Tuning a nanobody against a UPF0102 protein

The target is A2218_11480, a UPF0102 family protein from an unclassified Elusimicrobiota bacterium, and the sequence used may be only one domain of it. The binder is a nanobody of 118 residues. All structures and binding outcomes here come from a prediction model, and none has been measured experimentally.

Target sequence: MSSSDLGRLAEDKAAEYLKTLGYKILDLRWGCPLGELDIVASEGGTMVFVEVRSRSSSSYGFPSETVTKKKQAKVIKAALSYLKAKNLKPEELRFDVIGFTGGAGEPEHIINAFEAGGYTF

Starting nanobody: QVQLVEYGGGSVQAGGYLRLSCVASGSTSNLVIMGWYRQAPGKERELVASIIFDWLTNYADSVKGRFTISRDNAKNTVYLQMNSLKPEDTAVYYCAATDLYELDVKYWGQGTQVTVSS

Predicted starting complex, target first:
């Protein structure tokens, strides 16, 4: 199974997980020239952009919570482009990370893993 | 190309207020994030407040509850209302802008002096 197939499966699993928590899924794999959004969801009045990470069964020790500043920038730019394209003004934005590690099946969900405002300056 | 020009600096007594404005001109359609930095003598430039589009705001802890950032897209102008000013707010205040394509601040204003005397 290719790495792109694994990533798509992880995104689909993450979306289903979020639905079980009561999130409304708004978009999957939304792209623009500035970047890509894995999952766009809402929880109450908060728009939630979810970055999905899947790791092989390797124990490389990558912090599952850590998204590089460059990747954060791309996700933030894509999120702002999404809001502009959809003409949305949510009261709050949130950036989450969902990671799948090993064969347990339960994802690791990091709520508010990084912030838009603090990044740009 | 974008040019930022600050207005509204000056001298006030502690406890006073000032309102800064920053007028953007040129190719402003992609200015998604705008904000204010300040630099006191002998210190590094620090973020004071930022605004994404015209509603999503962020503030430095030291100014929360005292300063308010706002933006009027029709006038291409961003404002900083500074209330309950303290001597520690004394600095040169710079308008800053980031377009959708850049990671760092792309455009800077010339700066405006704010002096708060005790």
């Amino acid at each position: 199974m290719s790495s792109s197939d694994l990533g798509r499966l992880a995104e689909d699993k993450a979306a289903e997980y979020l639905k079980t928590l009561g999130y409304k899924i708004l978009d999957l794999r939304w792209g623009c020239p500035l970047g890509e959004l894995d999952i766009v969801a809402s929880e109450g009045g908060t728009m939630v952009f979810v970055e999905v990470r899947s790791r092989s069964s390797s124990s490389y020790g990558f912090p599952s919570e850590t998204v590089t500043k460059k990747k954060q920038a791309k996700v933030i730019k894509a999120a702002l482009s999404y809001l502009k394209a959809k003409n949305l003004k949510p009261e709050e934005l949130r950036f989450d990370v969902i990671g799948f590690t090993g064969g347990a099946g339960e994802p690791e969900h990091i709520i508010n893993a990084f912030e838009a405002g603090g990044y740009t300056f | 190309q974008v040019q930022l020009v600050e207005y509204g600096g000056g001298s006030v007594q502690a406890g006073g207020y000032l309102r800064l404005s920053c007028v953007a001109s040129g190719s402003t359609s992609n200015l998604v994030i705008m904000g204010w930095y300040r630099q006191a003598p002998g210190k590094e430039r620090e973020l004071v407040a930022s605004i994404i589009f015209d509603w999503l705001t962020n503030y430095a802890d030291s100014v929360k509850g005292r300063f308010t950032i706002s933006r009027d897209n029709a006038k291409n102008t961003v404002y900083l209302q500074m209330n309950s000013l303290k001597p520690e707010d004394t600095a040169v205040y710079y308008c800053a802008a980031t377009d959708l394509y850049e990671l760092d601040v792309k455009y800077w204003g010339q700066g405006t002096q704010v002096t708060v005397s005790s």

Numbering runs sequentially along each chain rather than following an antibody scheme. The site centers on a target helix carrying K77, L80, S81, L83 and K84. Around it lie L34, a loop from L88 to P90, the strand residue L93, and the end of the chain from A116 to F121. It is a hydrophobic surface studded with lysines.

At the start, the nanobody's I52, F53 and L100 gather around target L80, while I33, Y37 and L47 meet target F121. Every swap is made in the nanobody, and each design is compared with the incumbent, the best so far.

The first design combines W55→F, L56→R and N58→S in CDR2, and it ranks lower. W55 had rested against target K89, L56 against L93, and N58 lightly against G117. The variant cannot be placed reliably. An arginine facing a leucine is a plausible liability, but the swaps cannot be separated.

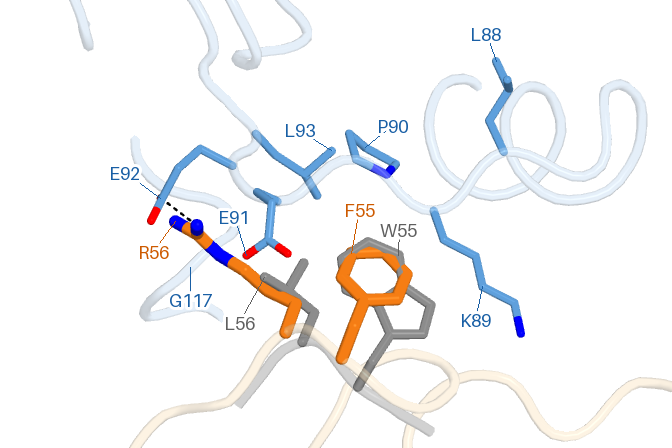
W55→F and L56→R near target K89 and L93, with old side chains gray, new ones orange and target residues blue. Only one of the repeated predictions is pictured each time, with dashes for its possible hydrogen bonds; the discussion ignores those that don't recur across predictions.

With E102→K in CDR3, predicted affinity rises, and this design becomes the incumbent. The glutamate only grazed target K77, and the lysine finds no lasting partner, so local contacts do not explain the gain. The interface shifts instead: N30 hydrogen-bonds to target K84, V32 reaches L80 and W55 reaches L88, while Y101, L103 and V105 give up contacts with target K77, A73 and F121 respectively.

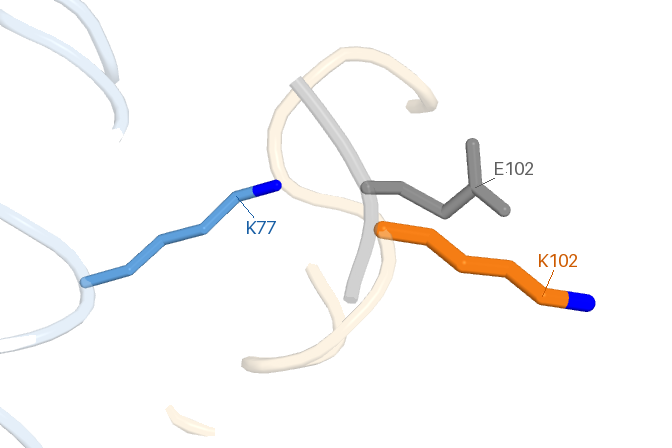
E102→K beside target K77.

F53→N in CDR2 is predicted to bind far more weakly. The phenylalanine lay across target L80, L83 and the stem of K84, and with asparagine no dependable pose emerges. A small polar amide is probably a poor cover for this greasy face of the helix.

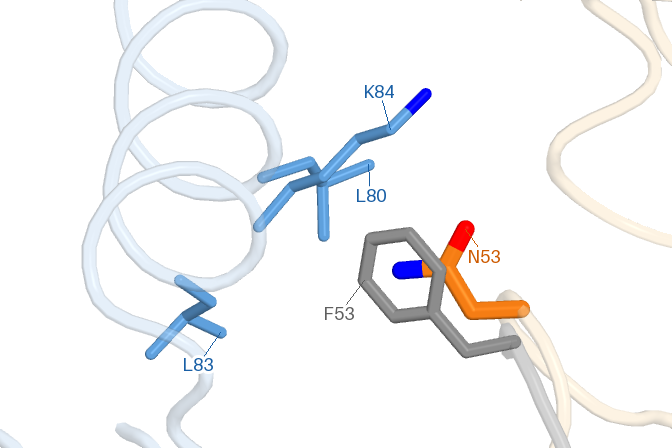
F53→N with target L80, L83 and K84.

The pair L56→M and Y101→P ranks lower. The original residues touched target L93 and L34 respectively, and the new arrangement is too uncertain to read. Proline may constrain CDR3 awkwardly, though the methionine could also contribute.

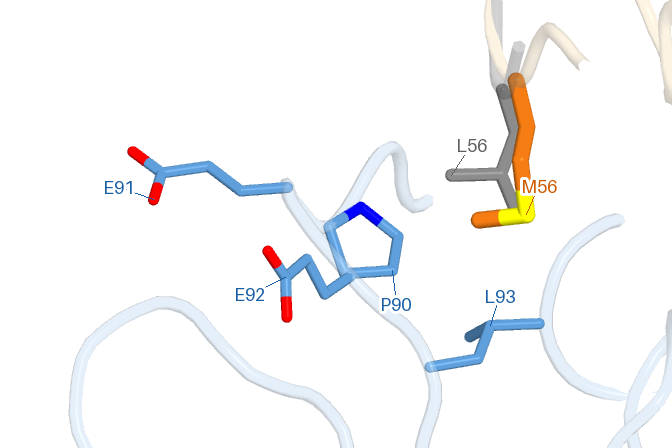
L56→M near target P90, E91, E92 and L93.

Predicted affinity falls with D54→Y and Y101→W. The tryptophan keeps the contact with target L34, but position 54 trades its salt bridge to K89 for a hydrogen bond. Losing that charge pair may outweigh the new contacts, from L56 to target E91 and from K106 to the backbone of F121.

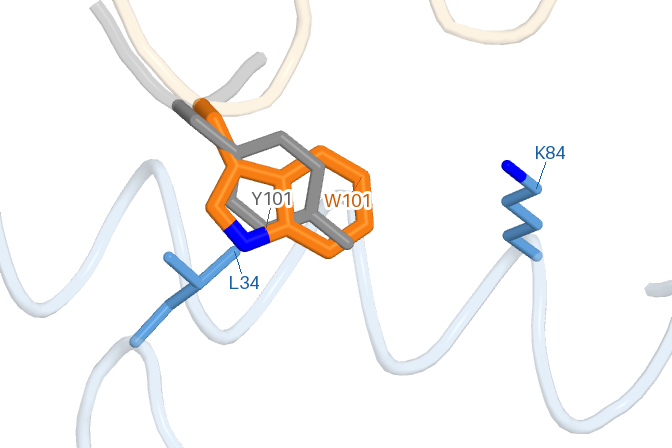
Y101→W with target L34 and K84.

Y101→V together with L103→N ranks lower. The tyrosine had leaned on target L34, and the leucine on K77 and Y119. Neither replacement holds on to the target, and V32 slips off L80, which suggests that trimming both side chains leaves CDR3 poorly supported here.

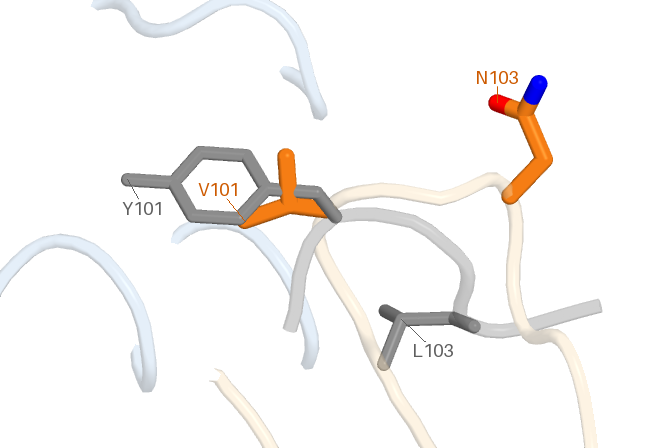
L103→N and Y101→V, with the old binder laid onto the new pose and no target residue close enough to draw.

For N30→E in CDR1 with W55→Q, predicted affinity drops sharply. N30 had hydrogen-bonded to target K84, while W55 covered L88 and K89 and bonded to the backbone of P90. The model finds no convincing placement. Glutamate could in principle pair with a lysine, so the missing indole is the likelier culprit, though neither swap is tested alone.

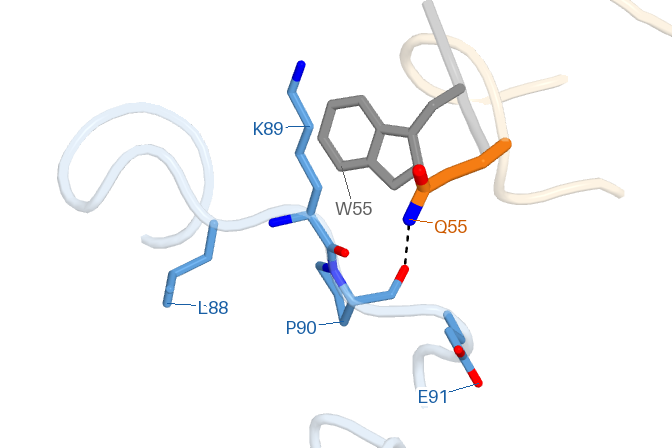
W55→Q at the target loop of L88, K89, P90 and E91.

A design carrying S29→T, L100→M and K106→R ranks lower. Position 29 loses its faint touch on target K84, and the arginine stays against F121 as the lysine did. The methionine keeps L80 but exchanges L34 for S81. These modest changes single out no cause.

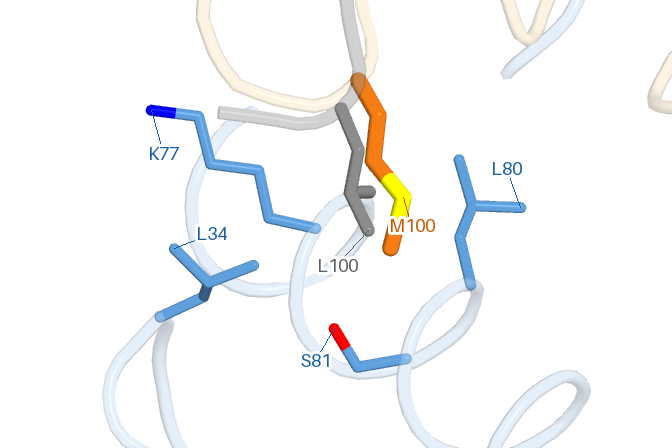
L100→M among target L34, K77, L80 and S81.

S29→D with N30→G leaves predicted affinity about level, and the incumbent stays. The aspartate merely brushes target K84, as the serine did, and glycine gives up the hydrogen bond to it. That bond appears dispensable, unless the added negative charge compensates.

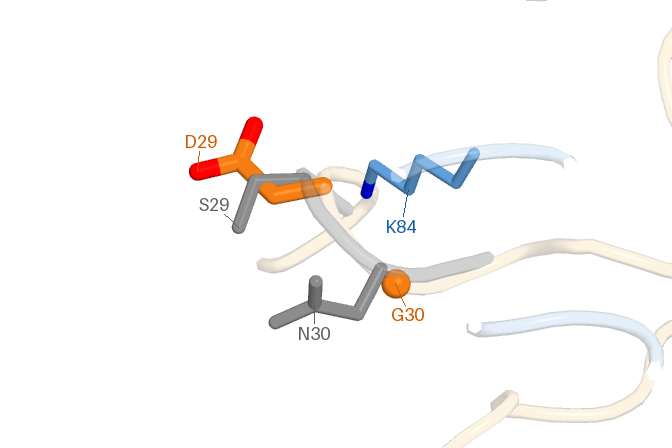
N30→G and S29→D near target K84.

With T98→D and Y101→N in CDR3, the nanobody is predicted to bind more tightly, and both swaps carry forward. The threonine had no regular partner, whereas the aspartate forms a salt bridge with target K77, hydrogen-bonds to Y119 and sits against Y119 and F121. The asparagine only skims target P33, L34 and S81. Elsewhere, I33 and I52 settle on L80 and the S29 backbone bonds to K84, while V32, W55 and L100 each lose a hydrophobic contact. D98 looks like the main contributor, though it is not isolated.

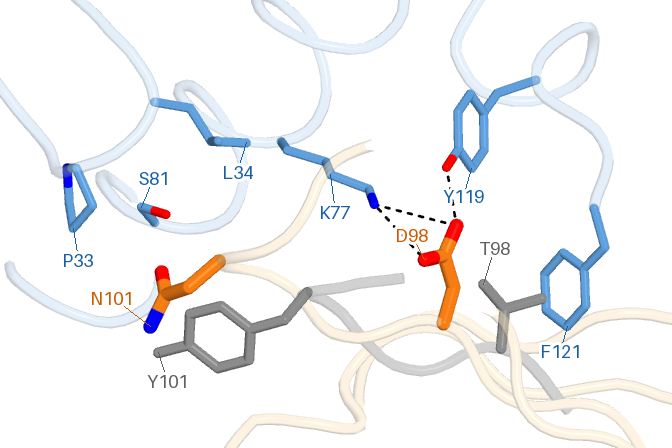
T98→D and Y101→N with target P33, L34, K77, S81, Y119 and F121.

L100→I alone ranks about the same and is not kept. Isoleucine retains target L80 and S81 but lets go of K77. V32 regains L80, while N58 loses its bond to the G117 backbone. Either branched side chain seems to serve.

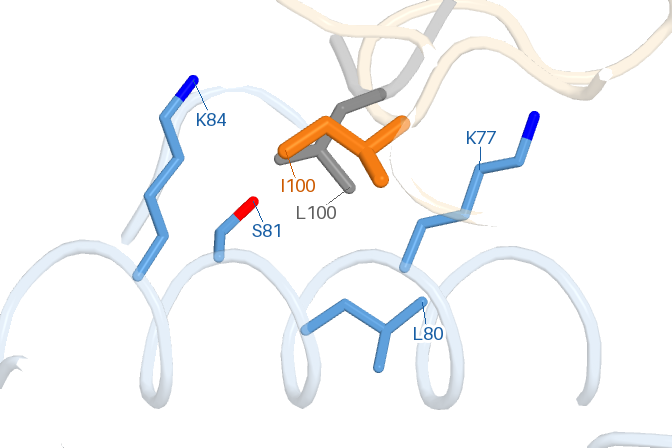
L100→I against target K77, L80, S81 and K84.

When S50→I in CDR2 accompanies L100→I, predicted affinity rises, giving a new incumbent. The serine made no persistent contact in the previous incumbent, but isoleucine reaches the ring of target F121. Position 100 behaves as it did alone, so the credit points to I50, probably for burying more of that ring. The gain comes even though L103 leaves target A73 and the nanobody's K106 approaches the like charge of K77.

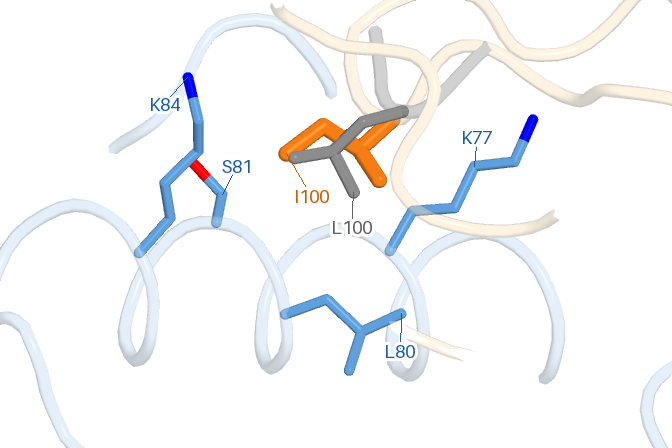
L100→I, one swap of the pair, beside target K77, L80, S81 and K84.

S29→D on its own leaves the ranking essentially unchanged, and the serine stays. Its backbone hydrogen bond to target K84 gives way to a glancing contact, while W55 picks up P90. As before, an acid here forms no salt bridge with the lysine.

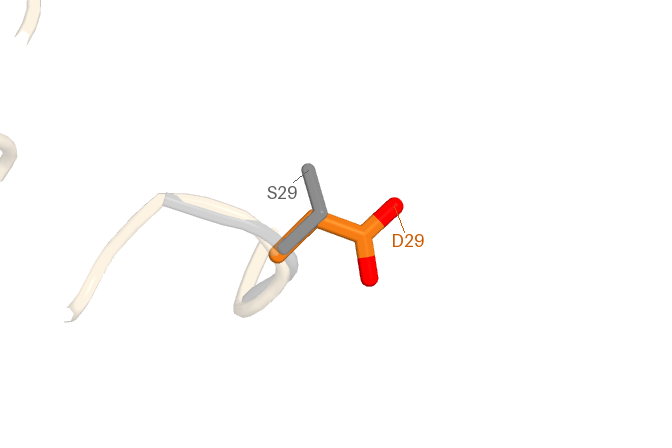
S29→D, with no target residue near enough to draw.

D98→T, I100→L and K102→E restore three starting residues, and the design is predicted to bind much more weakly. The threonine still touches target F121 but loses the K77 salt bridge and the hold on Y119. Position 100 keeps L80 and S81, and position 102 keeps its backbone bond to K77. The contacts implicate the loss of D98, although undoing the earlier gain at 102 may matter too.

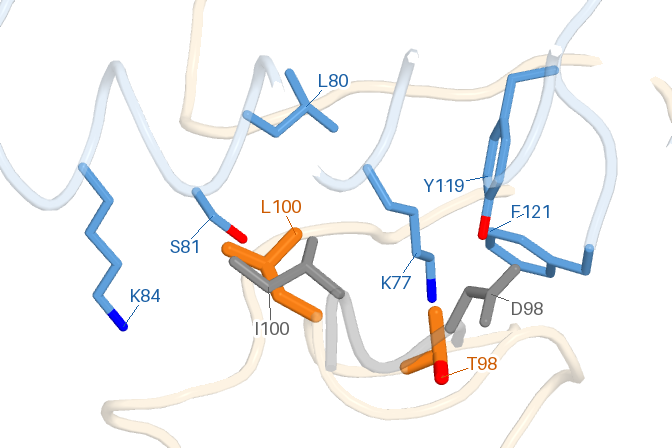
I100→L and D98→T with target K77, L80, S81, K84, Y119 and F121.

F53→I with A97→I ranks far lower. F53 had spanned target L80, L83 and K84, while A97 in CDR3 just reached F121, and the variant has no trustworthy pose. Alongside the asparagine result, this suggests that position 53 needs a broad ring and not just hydrophobicity, but crowding at 97 is also possible.

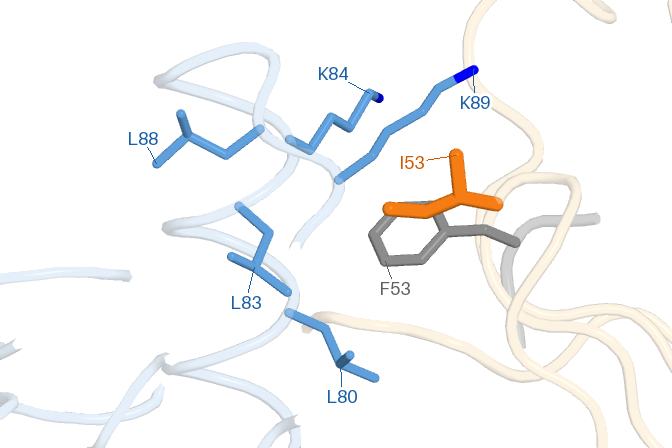
F53→I near target L80, L83, K84, L88 and K89.

L56→I, N101→L and L103→N together rank higher, and all are kept. Isoleucine turns a marginal touch on target L93 into a firm contact. Position 101 moves from P33 to light contact with L34 and S81, and position 103 leaves K70 and K74 for L34. Closer hydrophobic packing at 56 may help, but no swap is isolated. L103→N also appeared in an earlier, lower-ranked design, so its value may depend on its neighbors.

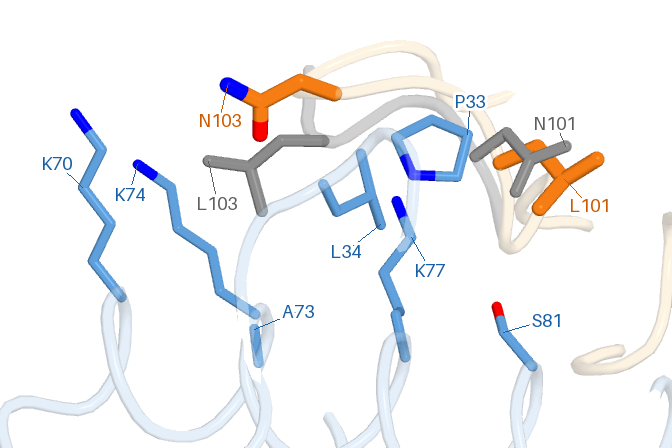
L103→N and N101→L among target P33, L34, K70, A73, K74, K77 and S81.

This design is the best of the run, ranking far above the start with a confidently modelled interface. It carries S50→I, L56→I, T98→D, L100→I, Y101→L, E102→K and L103→N.

Final nanobody: QVQLVEYGGGSVQAGGYLRLSCVASGSTSNLVIMGWYRQAPGKERELVAIIIFDWITNYADSVKGRFTISRDNAKNTVYLQMNSLKPEDTAVYYCAADDILKNDVKYWGQGTQVTVSS

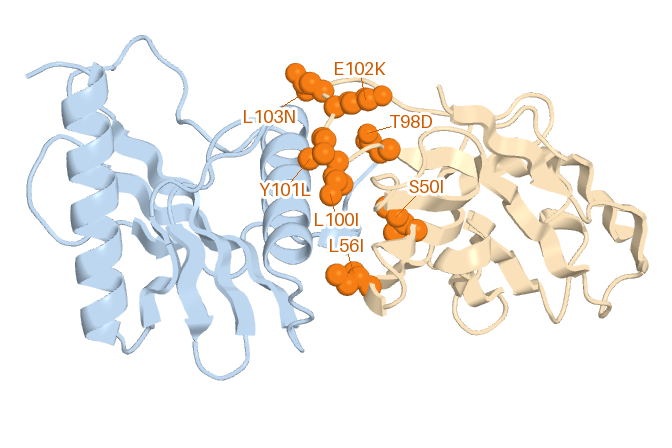
The final complex, with the target pale blue, the nanobody pale orange and side chains that differ from the start as orange spheres.

The predictions favor a binder that covers two hydrophobic patches and answers the lysine between them. On the target helix around L80, they favor phenylalanine at nanobody position 53, supported by V32, I33, I52 and leucine or isoleucine at 100. Around target Y119 and F121, they favor isoleucine at 50, with framework Y37 and W108 against the terminal ring, and aspartate at 98 to engage both K77 and Y119. Lysine is preferred to glutamate at 102, for reasons the contacts leave open.

On more tentative evidence from combined swaps, the target's K89 loop suits D54 and W55, and its L93 suits a branched aliphatic residue at 56. Positions 29 and 30 appear more forgiving. The predictions argue against replacing the rings at 53 and 55 with smaller side chains, removing the acid at 98, or assuming that any acid placed near a target lysine will help.